# Nanobody substitutions against an XRE family regulator

The target is an XRE family transcriptional regulator from Comamonadaceae.

Target sequence: MPRVVANKPQPRDSASGKELERLQQAFGEHLRALRHDRLITIEQLAELAGLHPNYVGSVERGERNLSLFNIWRLAGGLEVSVSQLVETLPARVVKRVRRAG

Starting nanobody, numbered sequentially along the chain: EVQLVESGGGLVQPGGSLRLSCAASGGSISSGPVGWFRQAPGKEREFVAAIDVRSGRTAYADSVKGRFTISADNSKNTAYLQMNSLKPEDTAVYYCAKRSTGFALDWGQGTLVTVSS

Co-folded model of the target and the binder:
Amino acid sequence: MPRVVANKPQPRDSASGKELERLQQAFGEHLRALRHDRLITIEQLAELAGLHPNYVGSVERGERNLSLFNIWRLAGGLEVSVSQLVETLPARVVKRVRRAG
Amino acid sequence: EVQLVESGGGLVQPGGSLRLSCAASGGSISSGPVGWFRQAPGKEREFVAAIDVRSGRTAYADSVKGRFTISADNSKNTAYLQMNSLKPEDTAVYYCAKRSTGFALDWGQGTLVTVSS
Repeated sequence: MPRVVANKPQPRDSASGKELERLQQAFGEHLRALRHDRLITIEQLAELAGLHPNYVGSVERGERNLSLFNIWRLAGGLEVSVSQLVETLPARVVKRVRRAG
Repeated sequence: EVQLVESGGGLVQPGGSLRLSCAASGGSISSGPVGWFRQAPGKEREFVAAIDVRSGRTAYADSVKGRFTISADNSKNTAYLQMNSLKPEDTAVYYCAKRSTGFALDWGQGTLVTVSS
């Protein structure tokens, strides 16, 4: 059985790395806030989501780039929608793409 | 199923201190996290602090970090919230809560804290 490492790939350049860090930190902070509001321990959330407690802890600390599947599992464990779980993520400012013509 | 009774609220000047108590009966405070929430007039109830008595881990809302300390005494089945450096925006009814089953929380009836110049 392979390890759950679906979020292994990370950006190689420094600009993408900073974007990733911001995203991971924002997600982790919101996850922790939702968990605190429910008075659920990391161990209890991990059990409800079917994830390892060390993984959930690392997510809350902003150390993981989660797969969509793991986001969905965490949302289910908290009994919130995926929409609610990701609502505090920062908007990505995308440089304009100029079209020929 | 767990009964929670808050005490220790009152009127205090800005910069003052209060200690809130949450005495539990009908169940142990060590069976899961115990927390404090507060609700100011016209506002939604918000998280203040929590302690997982078994692990000793604590958590605080950013607005109270460094000023409030949550603790527990298992022998008295009681959790405490020490509130220092109180500000007018700390004025609220403070509720103790404990998770029962699923996501439901058992709540105390609340104790009023008024911070007024």

All structures and binding effects described here are computed predictions, not measurements.

## CDR3 and the neighboring CDR1

The first mutant carries F103I. In the starting nanobody, Phe103 of CDR3 rests against the target's Arg38, Ile40, Leu48 and Glu79. Predicted binding is essentially unchanged, and the starting sequence remains the best design so far. Ile103 keeps only the Glu79 contact. Elsewhere, binder Arg99 loses touch with target Ile40, while binder Arg57 gains a salt bridge to target Glu43. The aromatic ring appears dispensable, although these shifts may offset one another.

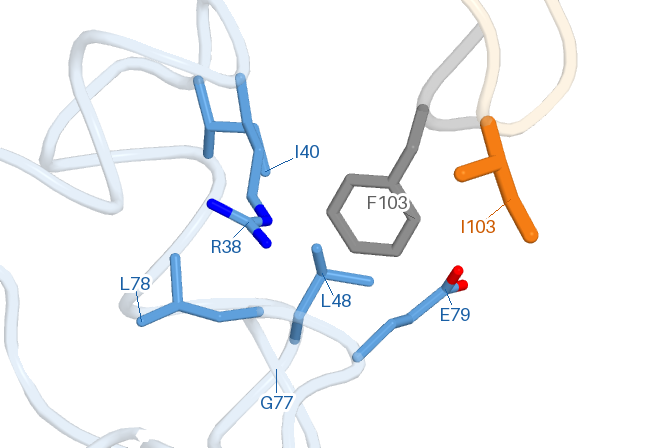
F103I near target Arg38, Ile40, Leu48 and Glu79, with the old side chain in gray, the new one in orange and target residues in blue. Only one of the repeated predictions is pictured each time, with dashes for its possible hydrogen bonds; the text follows the consensus of the predictions, so the two can differ.

K98D reverses the charge of a CDR3 lysine that only grazes target Leu39. Predicted binding is sharply reduced, and no reliable pose emerges. So slight a contact does not explain the loss; Lys98 may instead help to shape the loop.

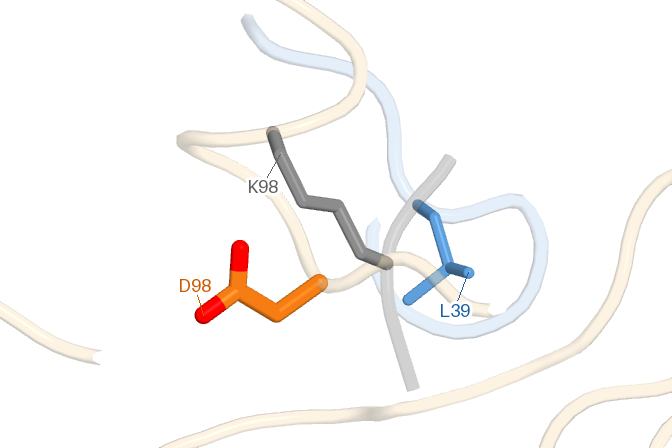
K98D beside target Leu39.

The next mutant pairs R99Y with F103D in CDR3. Arg99 lies against target Leu39 and Ile40, and Phe103 against Arg38, Ile40, Leu48 and Glu79. The pair greatly reduces predicted binding, leaving the nanobody without a dependable placement. Aspartate could be unwelcome near target Glu79, but the two effects cannot be separated here.

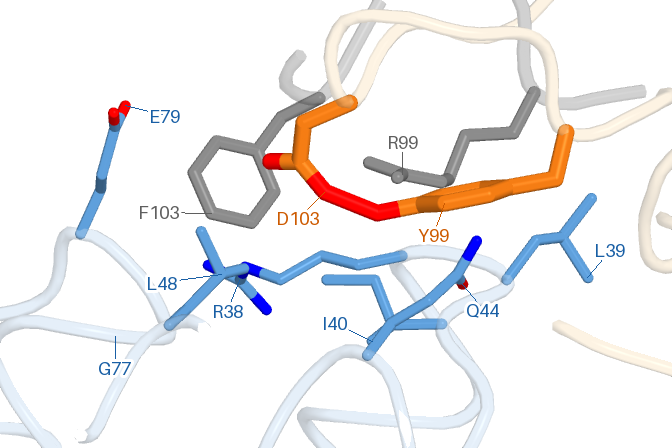
R99Y and F103D overlaid on the earlier pose, near target Arg38, Leu39, Ile40 and Glu79.

G35S adds a small polar side chain in CDR1, where the glycine makes marginal contact with target Leu39. Predicted binding is reduced, and the pose becomes uncertain. Having no side chain, glycine may leave room that the leucine needs.

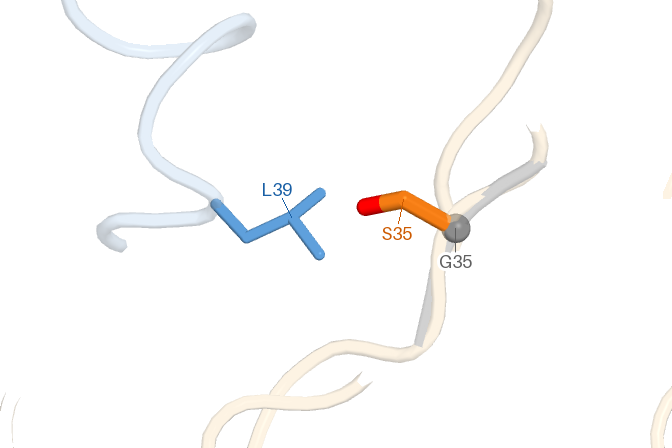
G35S overlaid on the earlier pose, beside target Leu39.

## Binder residues around the target's Leu39 loop

R57V and R99D together replace two binder arginines. Arg57 in CDR2 brushes target Ile42, while Arg99 contacts Leu39 and Ile40. A steep reduction in predicted binding follows, with no trustworthy complex. Aspartate lacks the long carbon stem that arginine can lay against hydrophobic residues, though the valine may also contribute.

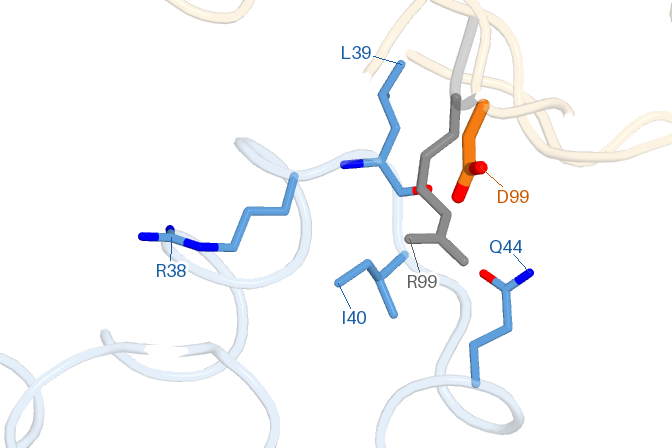
R99D overlaid on the earlier pose, near target Arg38, Leu39, Ile40 and Gln44.

Another mutant combines R99F with L105V, changing two CDR3 residues that both touch target Leu39. Predicted binding is strongly reduced, and the model settles on no clear arrangement. Both replacements are hydrophobic, so matching the leucine's greasy character seems insufficient without the appropriate shape and reach.

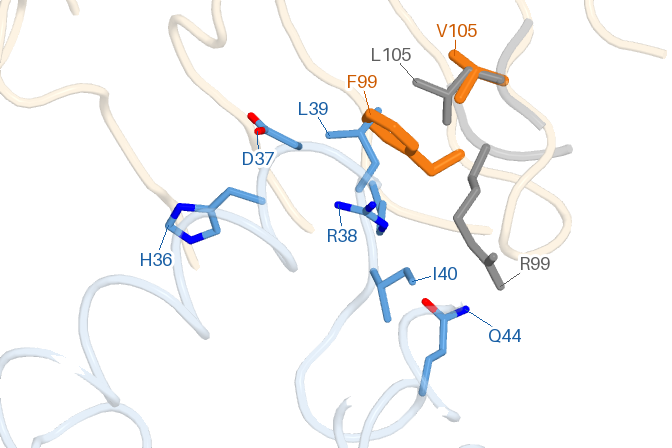
R99F and L105V overlaid on the earlier pose, near target Arg38, Leu39 and Ile40.

P33R replaces the CDR1 proline that sits against target Leu39 and Thr41. This reduces predicted binding severely, and no credible pose remains. A long, positively charged side chain may be hard to accommodate where a compact ring fitted.

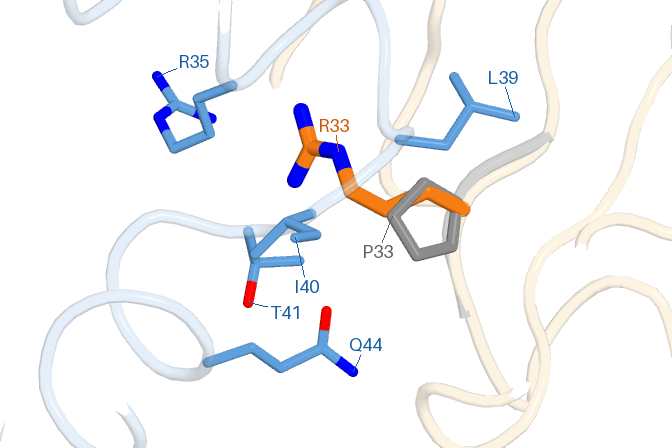
P33R overlaid on the earlier pose, near target Arg35, Leu39, Thr41 and Gln44.

R99W alone puts tryptophan in place of the binder arginine lying along target Leu39 and Ile40. Predicted binding is much reduced, with the docking left unresolved. A broad, rigid ring probably cannot follow the path of the slender arginine, and it also removes the charge.

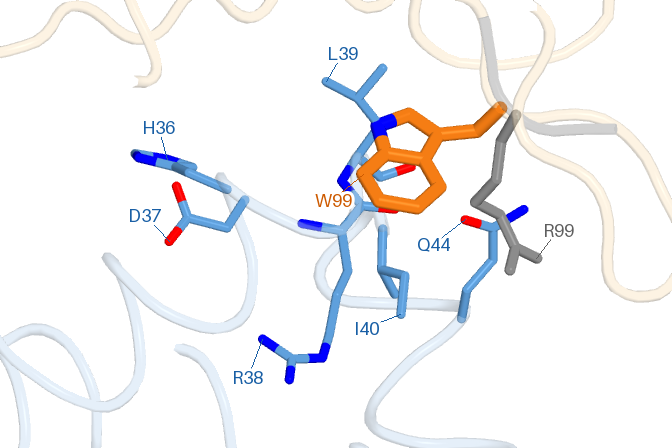
R99W overlaid on the earlier pose, near target Arg38, Leu39 and Ile40.

R99Y, now on its own, offers tyrosine to the same two target residues. Here too predicted binding is heavily reduced and the pose is unreliable. This substitution is therefore enough to account for the earlier result with F103D, whose own effect stays unknown.

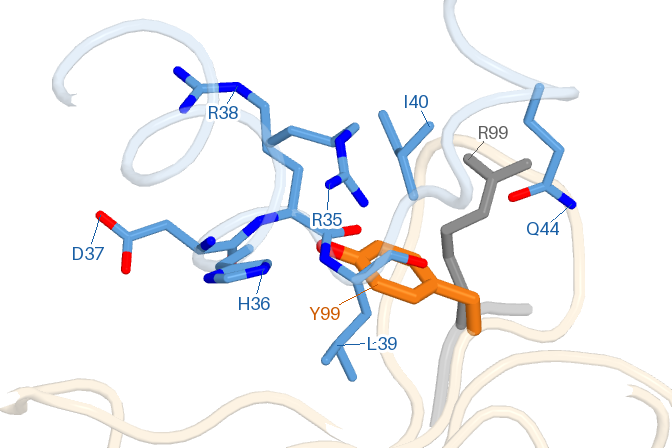
R99Y overlaid on the earlier pose, near target Arg38, Leu39 and Ile40.

P33Y and R99M alter the binder proline touching target Leu39 and Thr41, and the arginine touching Leu39 and Ile40. Predicted binding is reduced, though less drastically, and the placement is still doubtful. Methionine's flexible chain may imitate arginine better than a ring does, but the accompanying tyrosine prevents a firm conclusion.

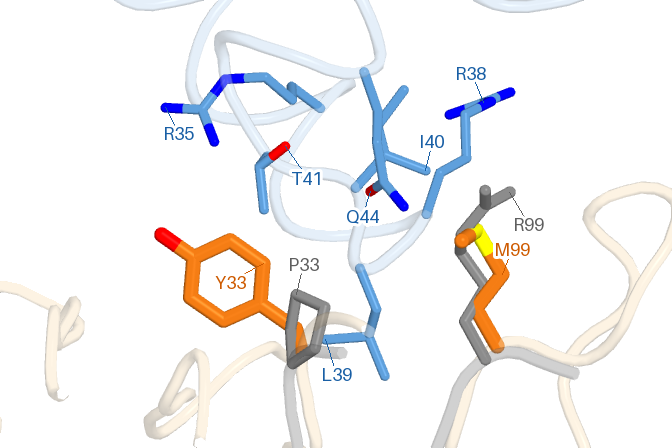
P33Y and R99M near target Leu39, Ile40, Thr41 and Gln44.

P33D puts a short, acidic residue in place of the proline next to target Leu39 and Thr41. Predicted binding stays about level, so the substitution is not kept. Asp33 holds the Leu39 contact but loses Thr41. Binder Arg57 gains the salt bridge to target Glu43, and binder Arg99 forms a hydrogen bond to the backbone of target Leu39. Proline is apparently not essential, and compactness or the absence of positive charge may matter more.

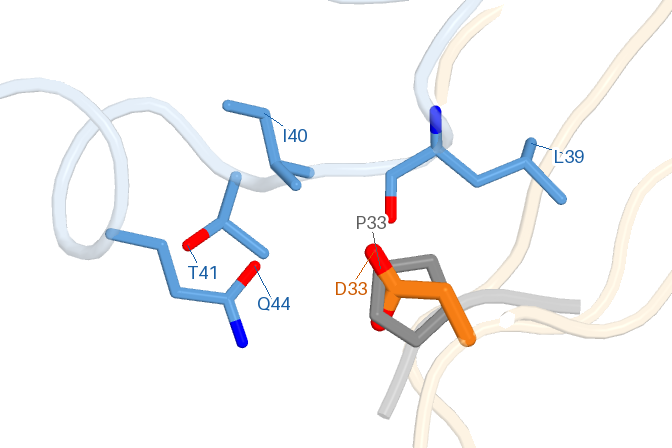
P33D near target Leu39, Ile40, Thr41 and Gln44.

L105D introduces a charge where the CDR3 leucine meets target Leu39. The result is a large reduction in predicted binding and no convincing pose. A carboxylate is costly to shield from water and is probably a poor substitute in a leucine-to-leucine contact.

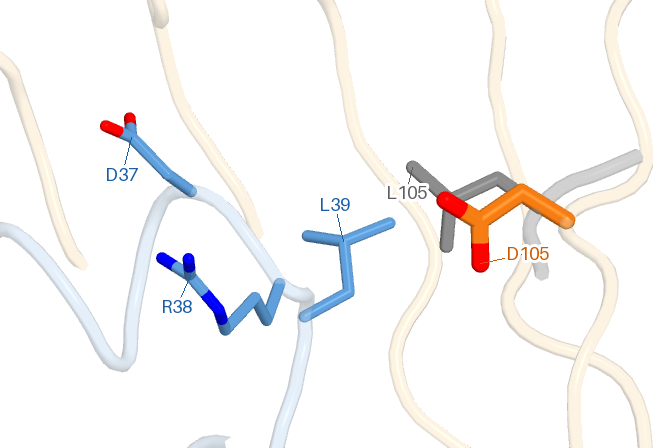
L105D overlaid on the earlier pose, near target Asp37, Arg38 and Leu39.

V34I and F103L come together in the next mutant. Val34 in CDR1 has no consistent target contact, whereas Phe103 touches Arg38, Ile40, Leu48 and Glu79. Predicted binding is improved, and this becomes the best design so far, with both substitutions carried forward.

Ile34 just reaches target Leu39, and Leu103 settles against target Leu78 and Glu79. The salt bridge from binder Arg57 to target Glu43 appears, as does the hydrogen bond from binder Arg99 to the Leu39 backbone. Both also appeared with P33D without benefit, so better hydrophobic fit is a likelier explanation. Neither substitution can be credited alone.

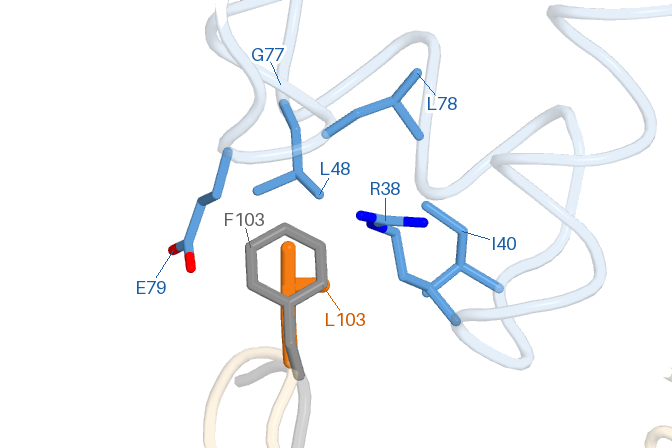
F103L near target Arg38, Ile40, Leu78 and Glu79.

## CDR2 and its partners in CDR3

A50L enlarges a CDR2 alanine that scarcely reaches target Leu39. It improves predicted binding over the V34I/F103L design and is retained in the new best design so far. Leu50 now presses against Leu39, plausibly filling space that alanine left empty. Binder Pro33 also gains contact with target Gln44, and binder Leu103 picks up target Ile40 as Arg99 lets go of it.

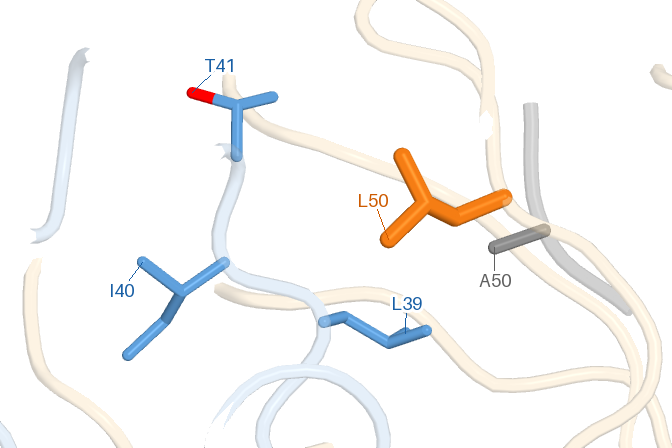
A50L near target Leu39, Ile40 and Thr41.

L50V with R99W changes two binder residues that now both lean on target Leu39. Predicted binding is drastically reduced, and no well-defined complex is found. Tryptophan at 99 did comparable harm in the starting design, so this says little about valine at 50.

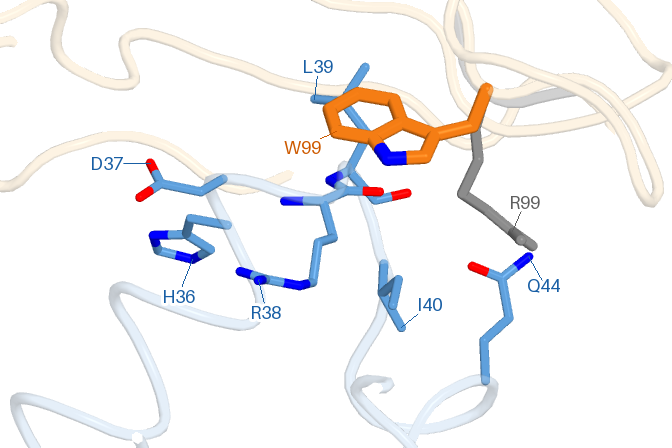
R99W overlaid on the earlier pose, near target Arg38, Leu39 and Ile40.

D52G removes a CDR2 side chain that lightly touches target Thr41 and Gln44, while L105F enlarges a CDR3 partner of target Leu39. Together they reduce predicted binding by a wide margin and leave the pose in doubt. The ring might crowd Leu39, or the glycine might loosen CDR2.

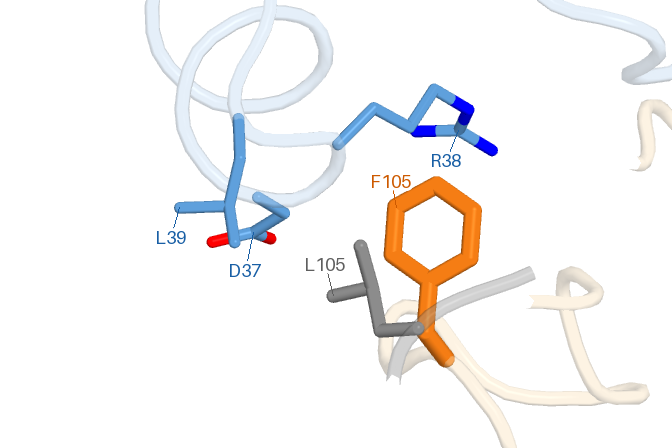
L105F near target Asp37, Arg38 and Leu39.

R57S shortens the CDR2 arginine that lies against target Glu43 and forms a salt bridge with it. Predicted binding is practically the same, and the best design so far keeps Arg57. Ser57 only skims target Thr41, and binder Arg99 regains contact with target Ile40. The salt bridge seems to add little, as is common for charge pairs that compete with water.

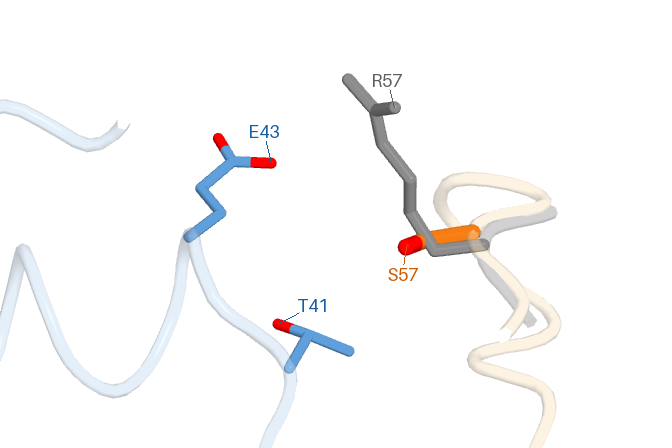
R57S near target Thr41 and Glu43.

L50N and L105R exchange two binder leucines that contact target Leu39 for polar residues. Predicted binding is reduced, and the nanobody adopts a different pose. Asn50 still touches Leu39 and hydrogen-bonds to the backbone of target Asp37. Arg105 forms a salt bridge with target Glu79 but sits near the like charge of target Arg38. These new polar bonds apparently fail to repay the lost hydrophobic packing and possible repulsion.

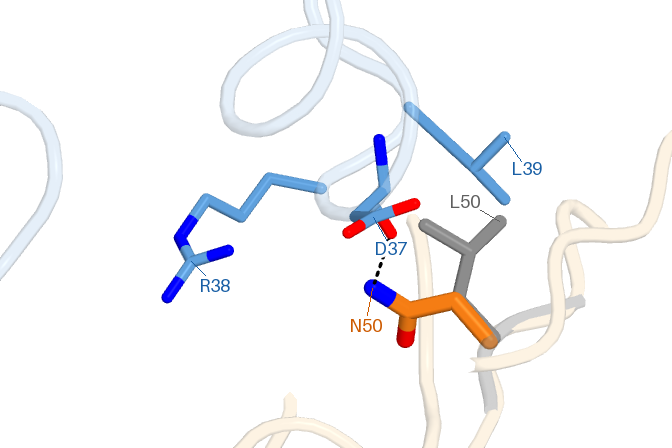
L50N near target Asp37, Arg38 and Leu39, with the earlier binder overlaid on the new pose.

R54A trims a CDR2 arginine that has no lasting contact with the target. Predicted binding is effectively unaffected, and the substitution is not carried forward. Ala54 makes no steady contact either, consistent with a position outside the interface.

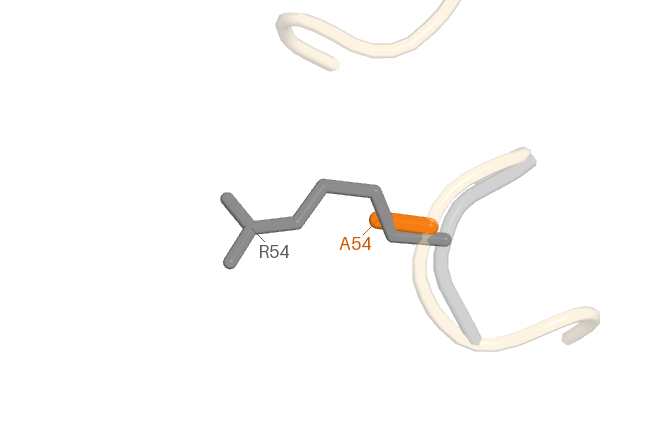
R54A, with no target residue close enough to be drawn.

## The resulting complex

The best design overall carries V34I, A50L and F103L. Its predicted binding is greatly improved over the start, although the modelled interface is only moderately certain.

Final nanobody sequence: EVQLVESGGGLVQPGGSLRLSCAASGGSISSGPIGWFRQAPGKEREFVALIDVRSGRTAYADSVKGRFTISADNSKNTAYLQMNSLKPEDTAVYYCAKRSTGLALDWGQGTLVTVSS

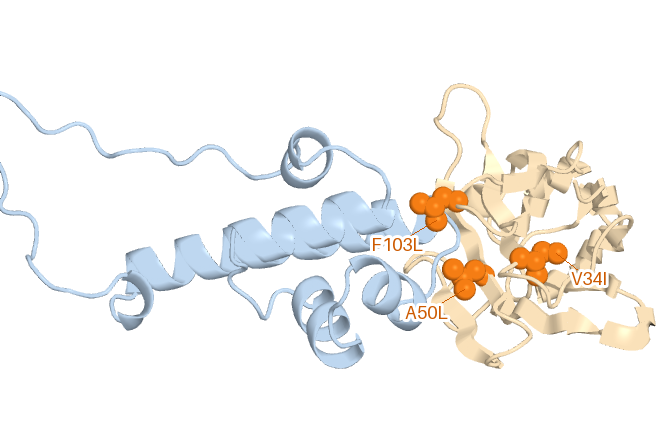
The whole final complex, with the target in pale blue, the binder in pale orange and side chains that differ from the start as orange spheres.

## What the target asks of a binder

The predictions favor a close, largely hydrophobic enclosure around the target's loop residue Leu39. Binder Pro33, Leu50, Arg99 and Leu105 surround it, together with framework Phe37 and Phe47. These two phenylalanines, which were never varied, also contact the target's helical Asp37 and His36, respectively. Binder Leu103 covers a neighboring patch of target Ile40, Leu78 and Glu79.

On the binder, the models favor leucine at 50 and 105, leucine at 103 paired with isoleucine at 34, and a compact residue at 33. They also favor keeping Gly35, Lys98 and especially Arg99, since every mutant lacking that arginine has reduced predicted binding. The arginines at 54 and 57 appear optional.

The predictions argue against aromatic rings at 99, arginine at 33, serine at 35, aspartate at 98 or 105, and trading the leucines around target Leu39 for polar bonds.